# Mutating a minibinder against an Ancylobacter Arm DNA-binding domain

The binder covered a helical stretch rich in arginine and tyrosine, along with neighbouring strands, on an Arm DNA-binding domain-containing protein from Ancylobacter. All structures and binding outcomes were computed, not measured.

Target sequence: MPLSDAAVRNAKPSAKPRKLSDGGGLHLLVTPTGSRHWRLQYRFEGKQKMVTFRSYPVVSLTEARERRDAAKKLLAAGQDPRVWRYYTSRTQRRLGLD

Starting binder, 67 residues: SDLLSPDEKKLLLEFYDKMQDAEEKGELSEEKRKKIVAEMAKKNPAMEDPFRMVGEEELKEYREIHQ

Modelled complex:
Amino acid sequence: MPLSDAAVRNAKPSAKPRKLSDGGGLHLLVTPTGSRHWRLQYRFEGKQKMVTFRSYPVVSLTEARERRDAAKKLLAAGQDPRVWRYYTSRTQRRLGLD
Amino acid sequence: SDLLSPDEKKLLLEFYDKMQDAEEKGELSEEKRKKIVAEMAKKNPAMEDPFRMVGEEELKEYREIHQ
Repeated sequence: MPLSDAAVRNAKPSAKPRKLSDGGGLHLLVTPTGSRHWRLQYRFEGKQKMVTFRSYPVVSLTEARERRDAAKKLLAAGQDPRVWRYYTSRTQRRLGLD
Repeated sequence: SDLLSPDEKKLLLEFYDKMQDAEEKGELSEEKRKKIVAEMAKKNPAMEDPFRMVGEEELKEYREIHQ
């Protein structure tokens, strides 16, 4: 069942990290200290891989879904989304954006 | 105009794999990050800055997750 904005906003920490799945390999990882990280689990060349999309609320549920969908297009083209993550981070640093 | 050649992309992806392996084994630390950067930079010294940037971001996120 996909996440709602309320579920993401109100996610409570527990003694161990919790994964709240949105589907398509996207989940929100809620750490014991309460931080919330967007991650995409995917397969590439027969291996299971993970890429992070930064933290909620800087990255909203809508933005995380857009990044998941963009990553899936890269996968369909035979490209590993980790390369895209590098370009995004590099562009943000060069422009002074967070 | 892509910023990385195919060979540079391959090395970057290998770097990501080494960082993920260390994370999964619970071995990721500042010392390990620097070791992986040094190892990979021997293969292509021009990539040292990209490796350092990625490694710093990955270690920061790892620490936030595993505080």

The binder's opening loop lay against target Y86 and Y87, helix 1 met the area around R82 and V83, and helix 3 ran from R93 across to the strands. Each step mutated the working design, initially this starting binder.

## Step 1: K to E at position 32

Binder K32, in helix 2, had no steady target contact. Against the target, the E32 form was predicted to perform far worse than the working design. It could not be docked with confidence, which the contacts did not explain.

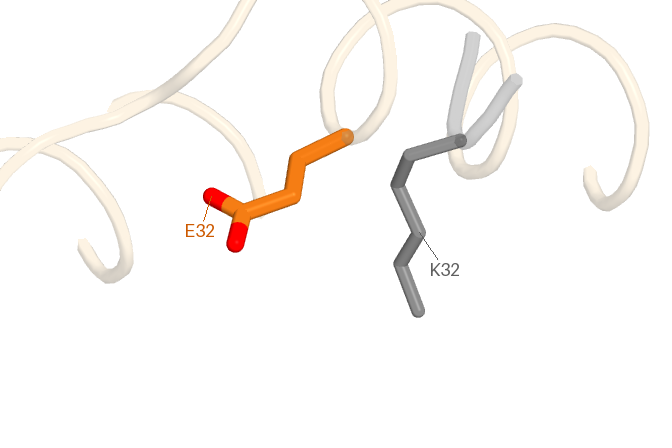
K to E at position 32, with the old side chain gray and the new orange; target residues, blue in close-ups, are too distant to appear. In every panel, a dashed line is a polar contact in that particular model; the text goes by what most predictions agree on, which may be fewer bonds.

## Step 2: E to M at position 23

Binder E23, in helix 1, also lacked a steady contact. The predicted outcome was a large loss of affinity. M23 found no lasting partner either, but the binder shifted on the target, suggesting an indirect effect.

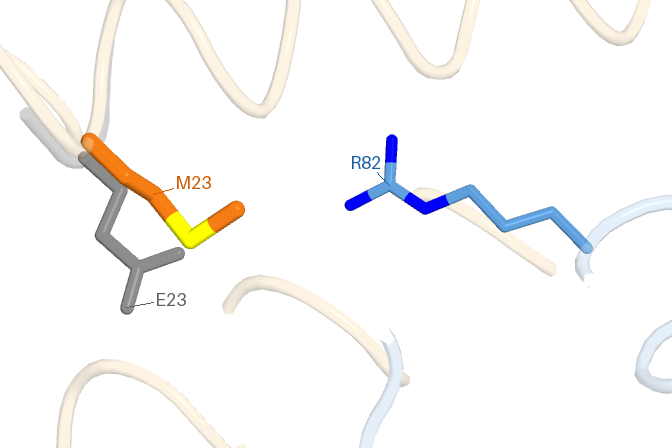
E to M at position 23, with target R82.

## Step 3: Y to L at position 16

Binder Y16, in helix 1, lay against target R82 and hydrogen-bonded to its backbone. With leucine, the binder likely ranked far below the working design. No reliable placement emerged, perhaps because leucine lacks tyrosine's ring and reach.

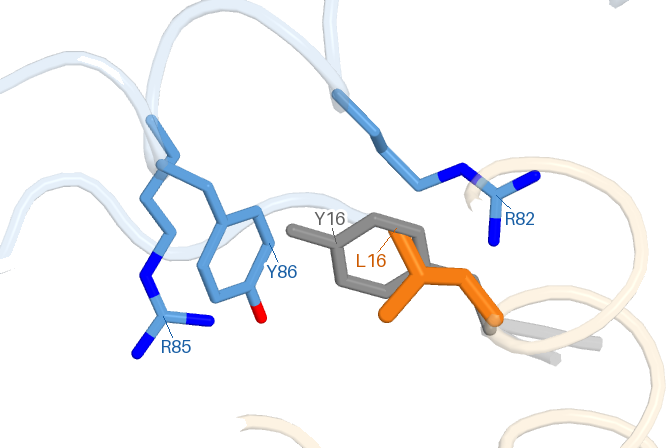
Y to L at position 16, with target R82, R85 and Y86.

## Step 4: E to S at position 64

Binder E64, in helix 3, rested on target H37. The serine form performed far worse in the prediction. Its position on the target became uncertain; glutamate may have suited this generally basic surface better.

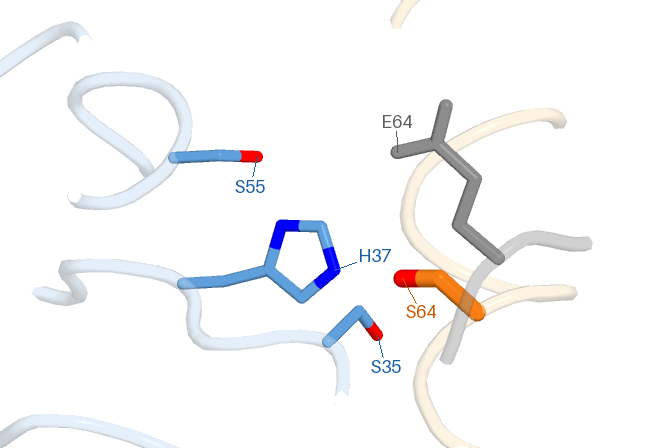
E to S at position 64, with target S35, H37 and S55.

## Step 5: D to E at position 2

Binder D2, in the opening loop, only grazed target Y87. Computed affinity fell sharply. No dependable complex was found despite the conserved charge, and so faint a contact offered no explanation.

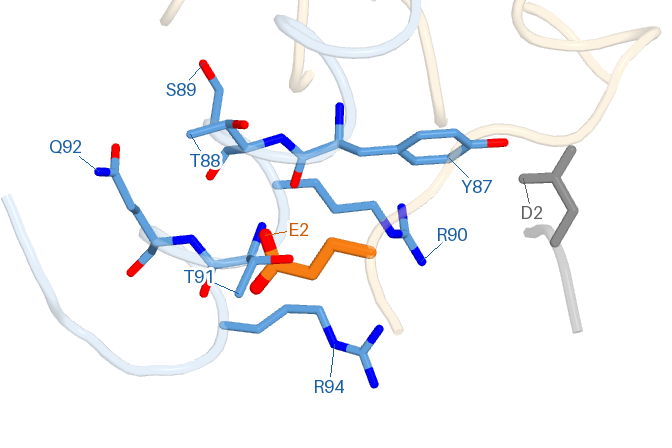
D to E at position 2, overlaid on the earlier pose, with target Y87, R90 and R94.

## Step 6: L to Y at position 13

Binder L13, in helix 1, nestled against target D80, R82 and V83. With tyrosine, the binder was expected to rank far below the working design. Docking was inconclusive, possibly because the ring crowded a site that fitted leucine.

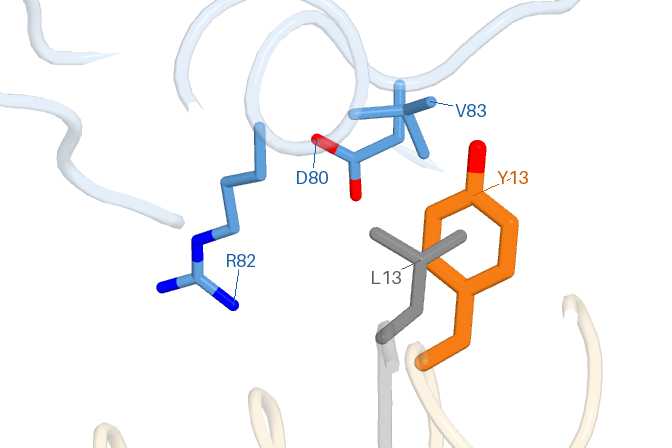
L to Y at position 13, overlaid on the earlier pose, with target D80, R82 and V83.

## Step 7: D to S at position 2

This mutation replaced binder D2, at the edge of target Y87, with a small neutral residue. The serine form was predicted to bind far worse and had no trustworthy placement. Lost charge could not be the whole reason, since glutamate had also fared poorly.

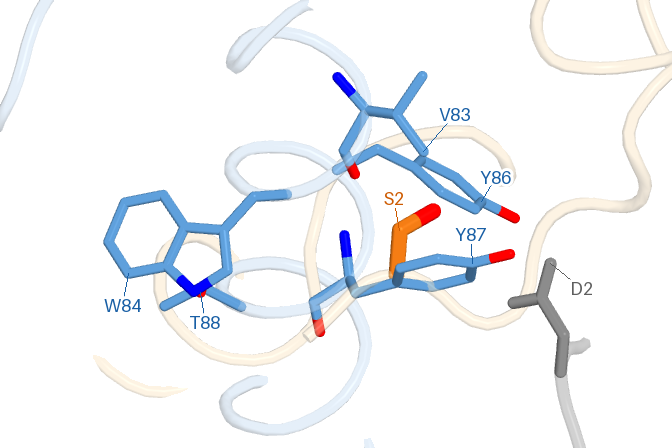
D to S at position 2, overlaid on the earlier pose, with target Y86 and Y87.

## Step 8: D to Y at position 2

Here an aromatic ring replaced binder D2, which had brushed target Y87. The prediction was a large drop in affinity, with the binding mode unresolved. Aspartate's particular shape and charge may have supported the loop, though the contacts did not show this.

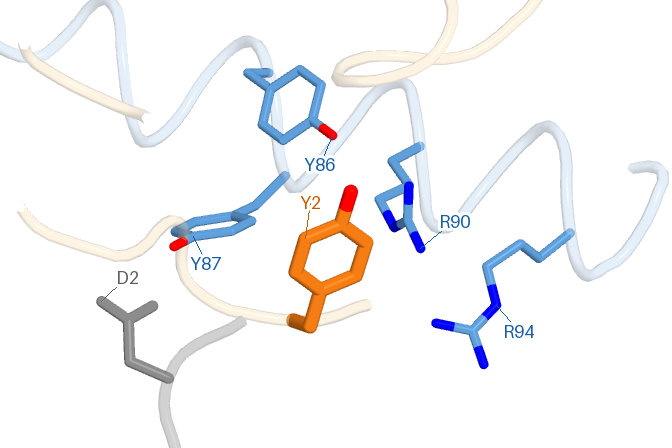
D to Y at position 2, overlaid on the earlier pose, with target Y87, R90 and R94.

## Step 9: E to F at position 61

Binder E61, in helix 3, touched and hydrogen-bonded to target T52 and formed a salt bridge with R85. With phenylalanine, the binder likely ranked far lower. No convincing complex emerged, plausibly because the ring could supply neither polar interaction.

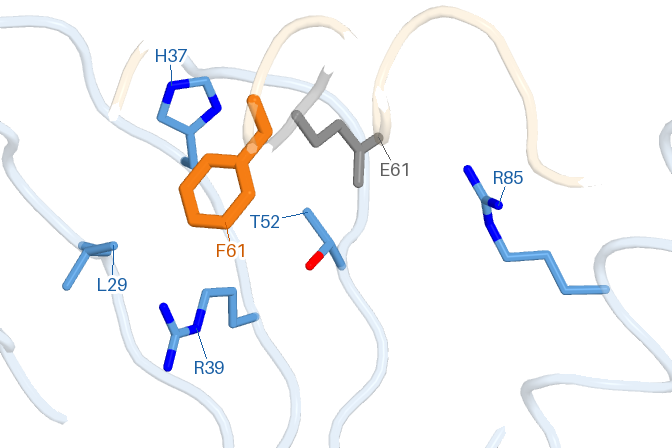
E to F at position 61, with target H37, T52 and R85.

## Step 10: Q to L at position 20

Binder Q20, in helix 1, hydrogen-bonded to target R82. The leucine form performed far worse than the working design in the model. Its placement was unreliable, perhaps reflecting the loss of the amide that had engaged the arginine.

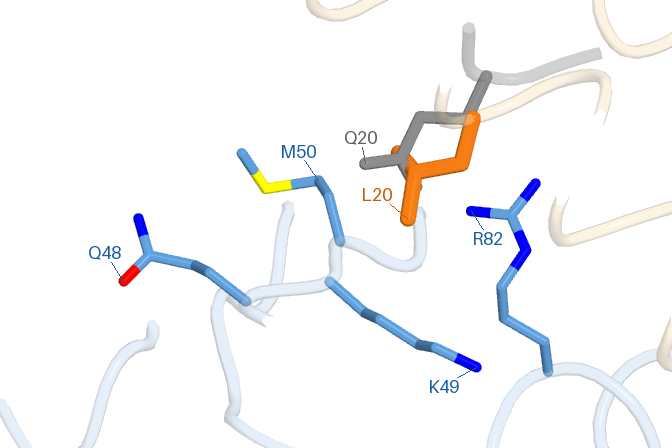
Q to L at position 20, with target K49, M50 and R82.

## Step 11: K to A at position 18

Binder K18, in helix 1, made no persistent target contact. The computed outcome was a steep loss of affinity. The complex became uncertain, for no reason evident in the contacts.

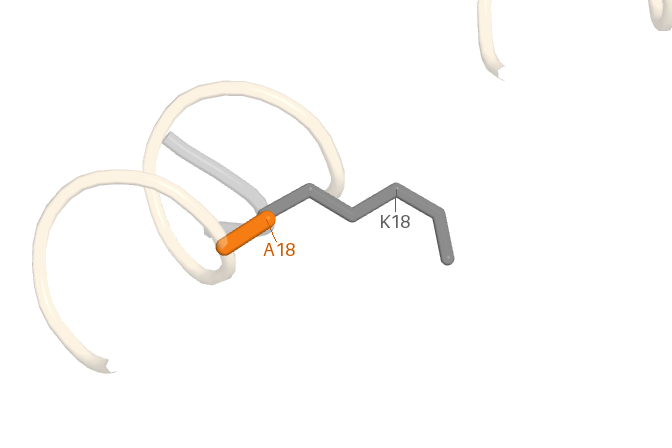
K to A at position 18, with no target residue close enough to draw.

## Step 12: E to R at position 64

This mutation reversed the charge of binder E64, which lay on target H37. With arginine, the binder was expected to rank far lower, and no clear binding mode appeared. As with serine, losing the acidic group may have mattered.

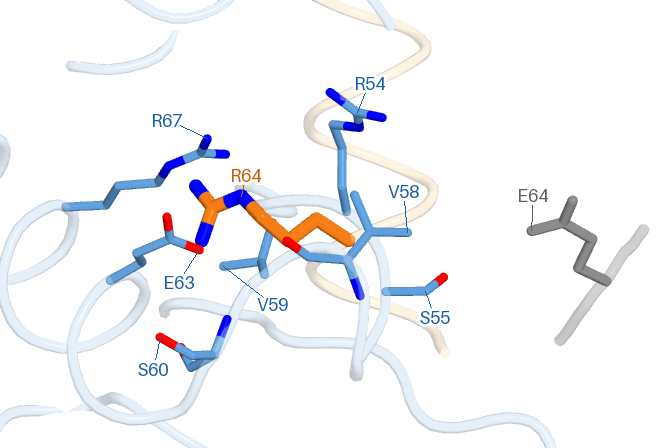
E to R at position 64, overlaid on the earlier pose, with target R54, S55 and E63.

## Step 13: Y to Q at position 16

Glutamine replaced binder Y16, which leaned on target R82 and bonded to its backbone. This form was predicted to perform far worse and could not be placed reliably. Together with leucine, it suggested that neither polarity nor hydrophobicity alone could substitute for tyrosine.

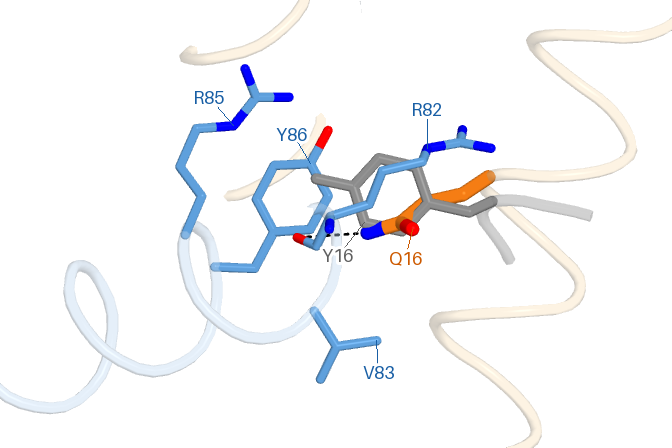
Y to Q at position 16, with target R82, V83, R85 and Y86.

## Step 14: M to K at position 53

Binder M53, in helix 3, packed against target Y86, R90 and R93. The predicted outcome was a large gain of affinity, and this variant became the working design. K53 rested only on R93. Lysine's hydrocarbon stem can lie along an arginine, but reduced packing and neighbouring positive charges left the gain unexplained.

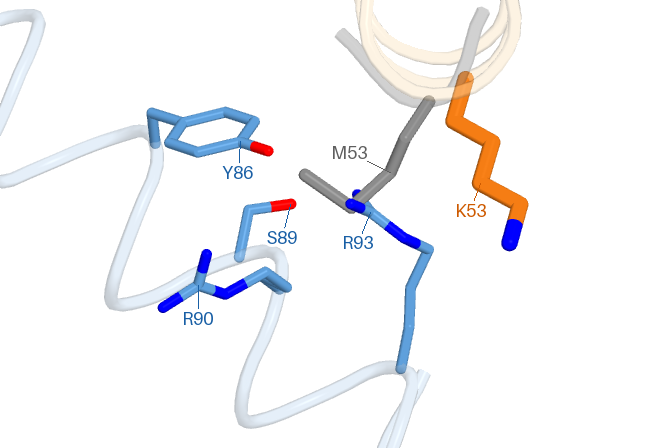
M to K at position 53, with target Y86, R90 and R93.

## Step 15: L to F at position 3

Binder L3, in the opening loop, sat against target Y87. With phenylalanine, the binder likely ranked below the working design, so leucine stayed. F3 still met Y87, while binder Q67 lost its contact with target T33. The ring apparently brought no advantage, but the cause of the decline was unclear.

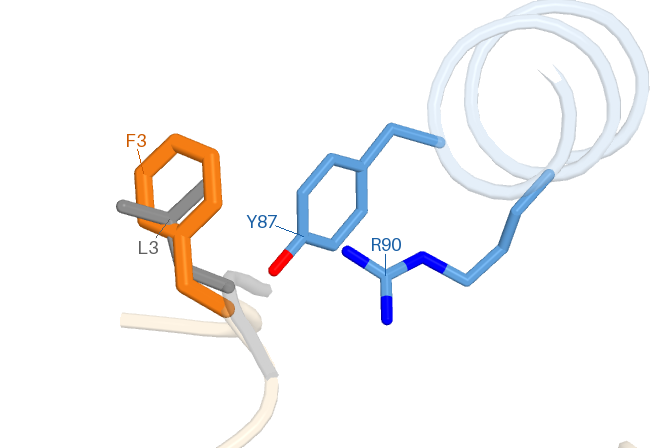
L to F at position 3, with target Y87 and R90.

## Step 16: P to D at position 50

Binder P50, in helix 3, touched target Y86. The aspartate form was predicted to perform better and was carried forward alongside K53. D50 kept the packing and added a hydrogen bond to Y86, which proline's side chain cannot make. That bond probably outweighed the lost packing of binder E61 on target T52 and binder Q67 on target T33.

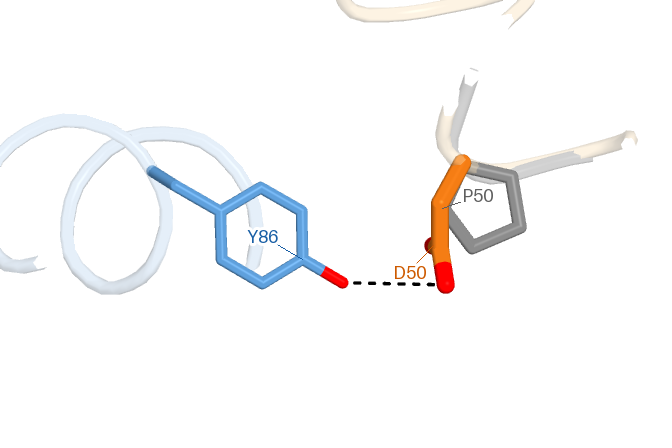
P to D at position 50, with target Y86.

## Step 17: V to F at position 54

Binder V54, in helix 3, also rested on target Y86. Computed affinity dropped substantially, and valine was retained. F54 reached target Y86 and S89, and binder D50 gained a salt bridge with target R93. However, binder E57 lost its bridge to R93, and binder D2 its backbone hydrogen bond to target R90. The bulkier ring may have disturbed the surrounding fit.

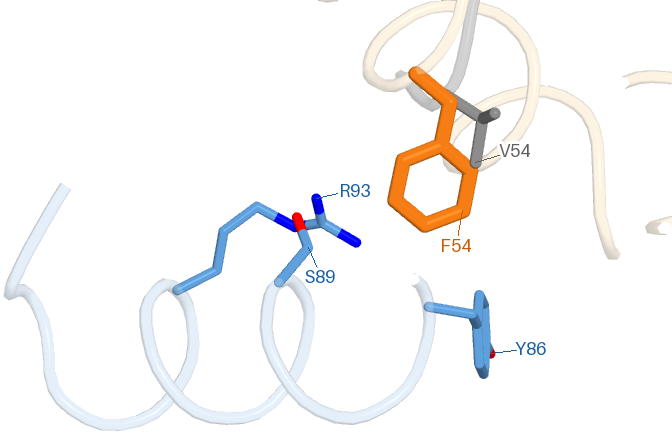
V to F at position 54, with target Y86, S89 and R93.

## Step 18: L to F at position 3

Binder L3, against target Y87, was mutated again, now with D50 present. The variant likely ranked alongside the working design and was not adopted. F3 touched target W84 as well as Y87, but the extra contact evidently added little.

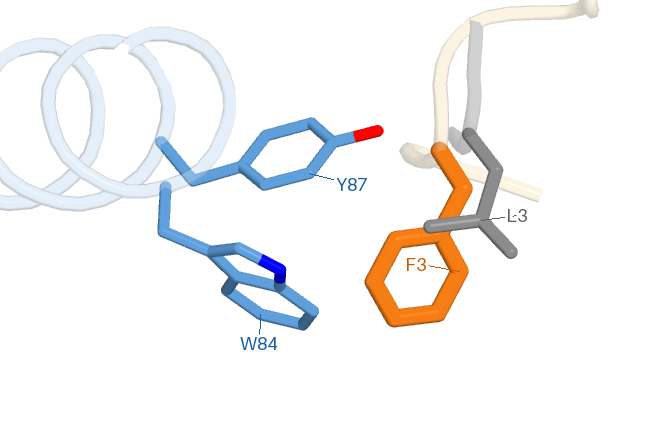
L to F at position 3, with target W84 and Y87.

## The final design

The best design combined M to K at position 53 with P to D at position 50. It was predicted to bind far better than the starting binder, with a confidently modelled interface.

Final sequence: SDLLSPDEKKLLLEFYDKMQDAEEKGELSEEKRKKIVAEMAKKNPAMEDDFRKVGEEELKEYREIHQ

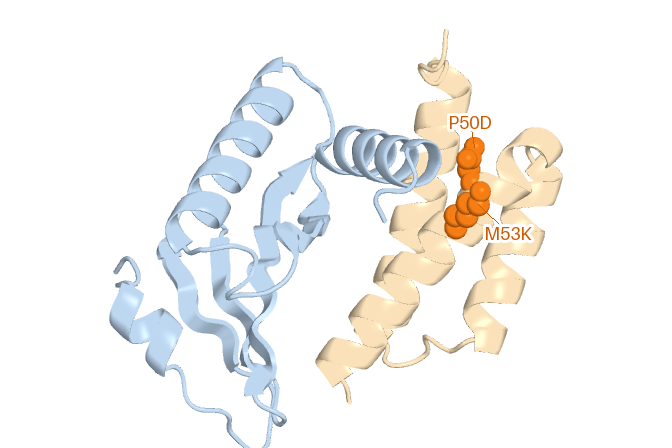
The final complex, with the target pale blue, the binder pale orange and the side chains that differ from the start as orange spheres.

## What this target wants

The predictions favored compact hydrophobic side chains against target V83, Y86 and Y87, supplied by binder L3, L4, L12, L13 and V54, with aspartate at position 50 hydrogen-bonding to Y86. At position 53 they preferred lysine to methionine, despite the nearby charge of target R93.

Around this patch, the modelled interface paired acidic binder residues with basic target ones: D2 with R94, D17 with K49 and R82, E57 with R93, and E58 and E61 with R85. Target R82 also drew on binder Y16 for packing and Q20 for hydrogen bonding, while binder I65 covered target L29 and H37. Several of these positions were never varied, so their importance was inferred from contacts alone.

The predictions argued against aromatic replacements at binder positions 13, 54 and 61, and showed no benefit from phenylalanine at position 3. They also favored retaining binder D2, Y16, Q20 and E64. Those residues were tested only in the starting design, however, where even mutations outside the interface were costly, so some of that sensitivity may have reflected a fragile initial pose.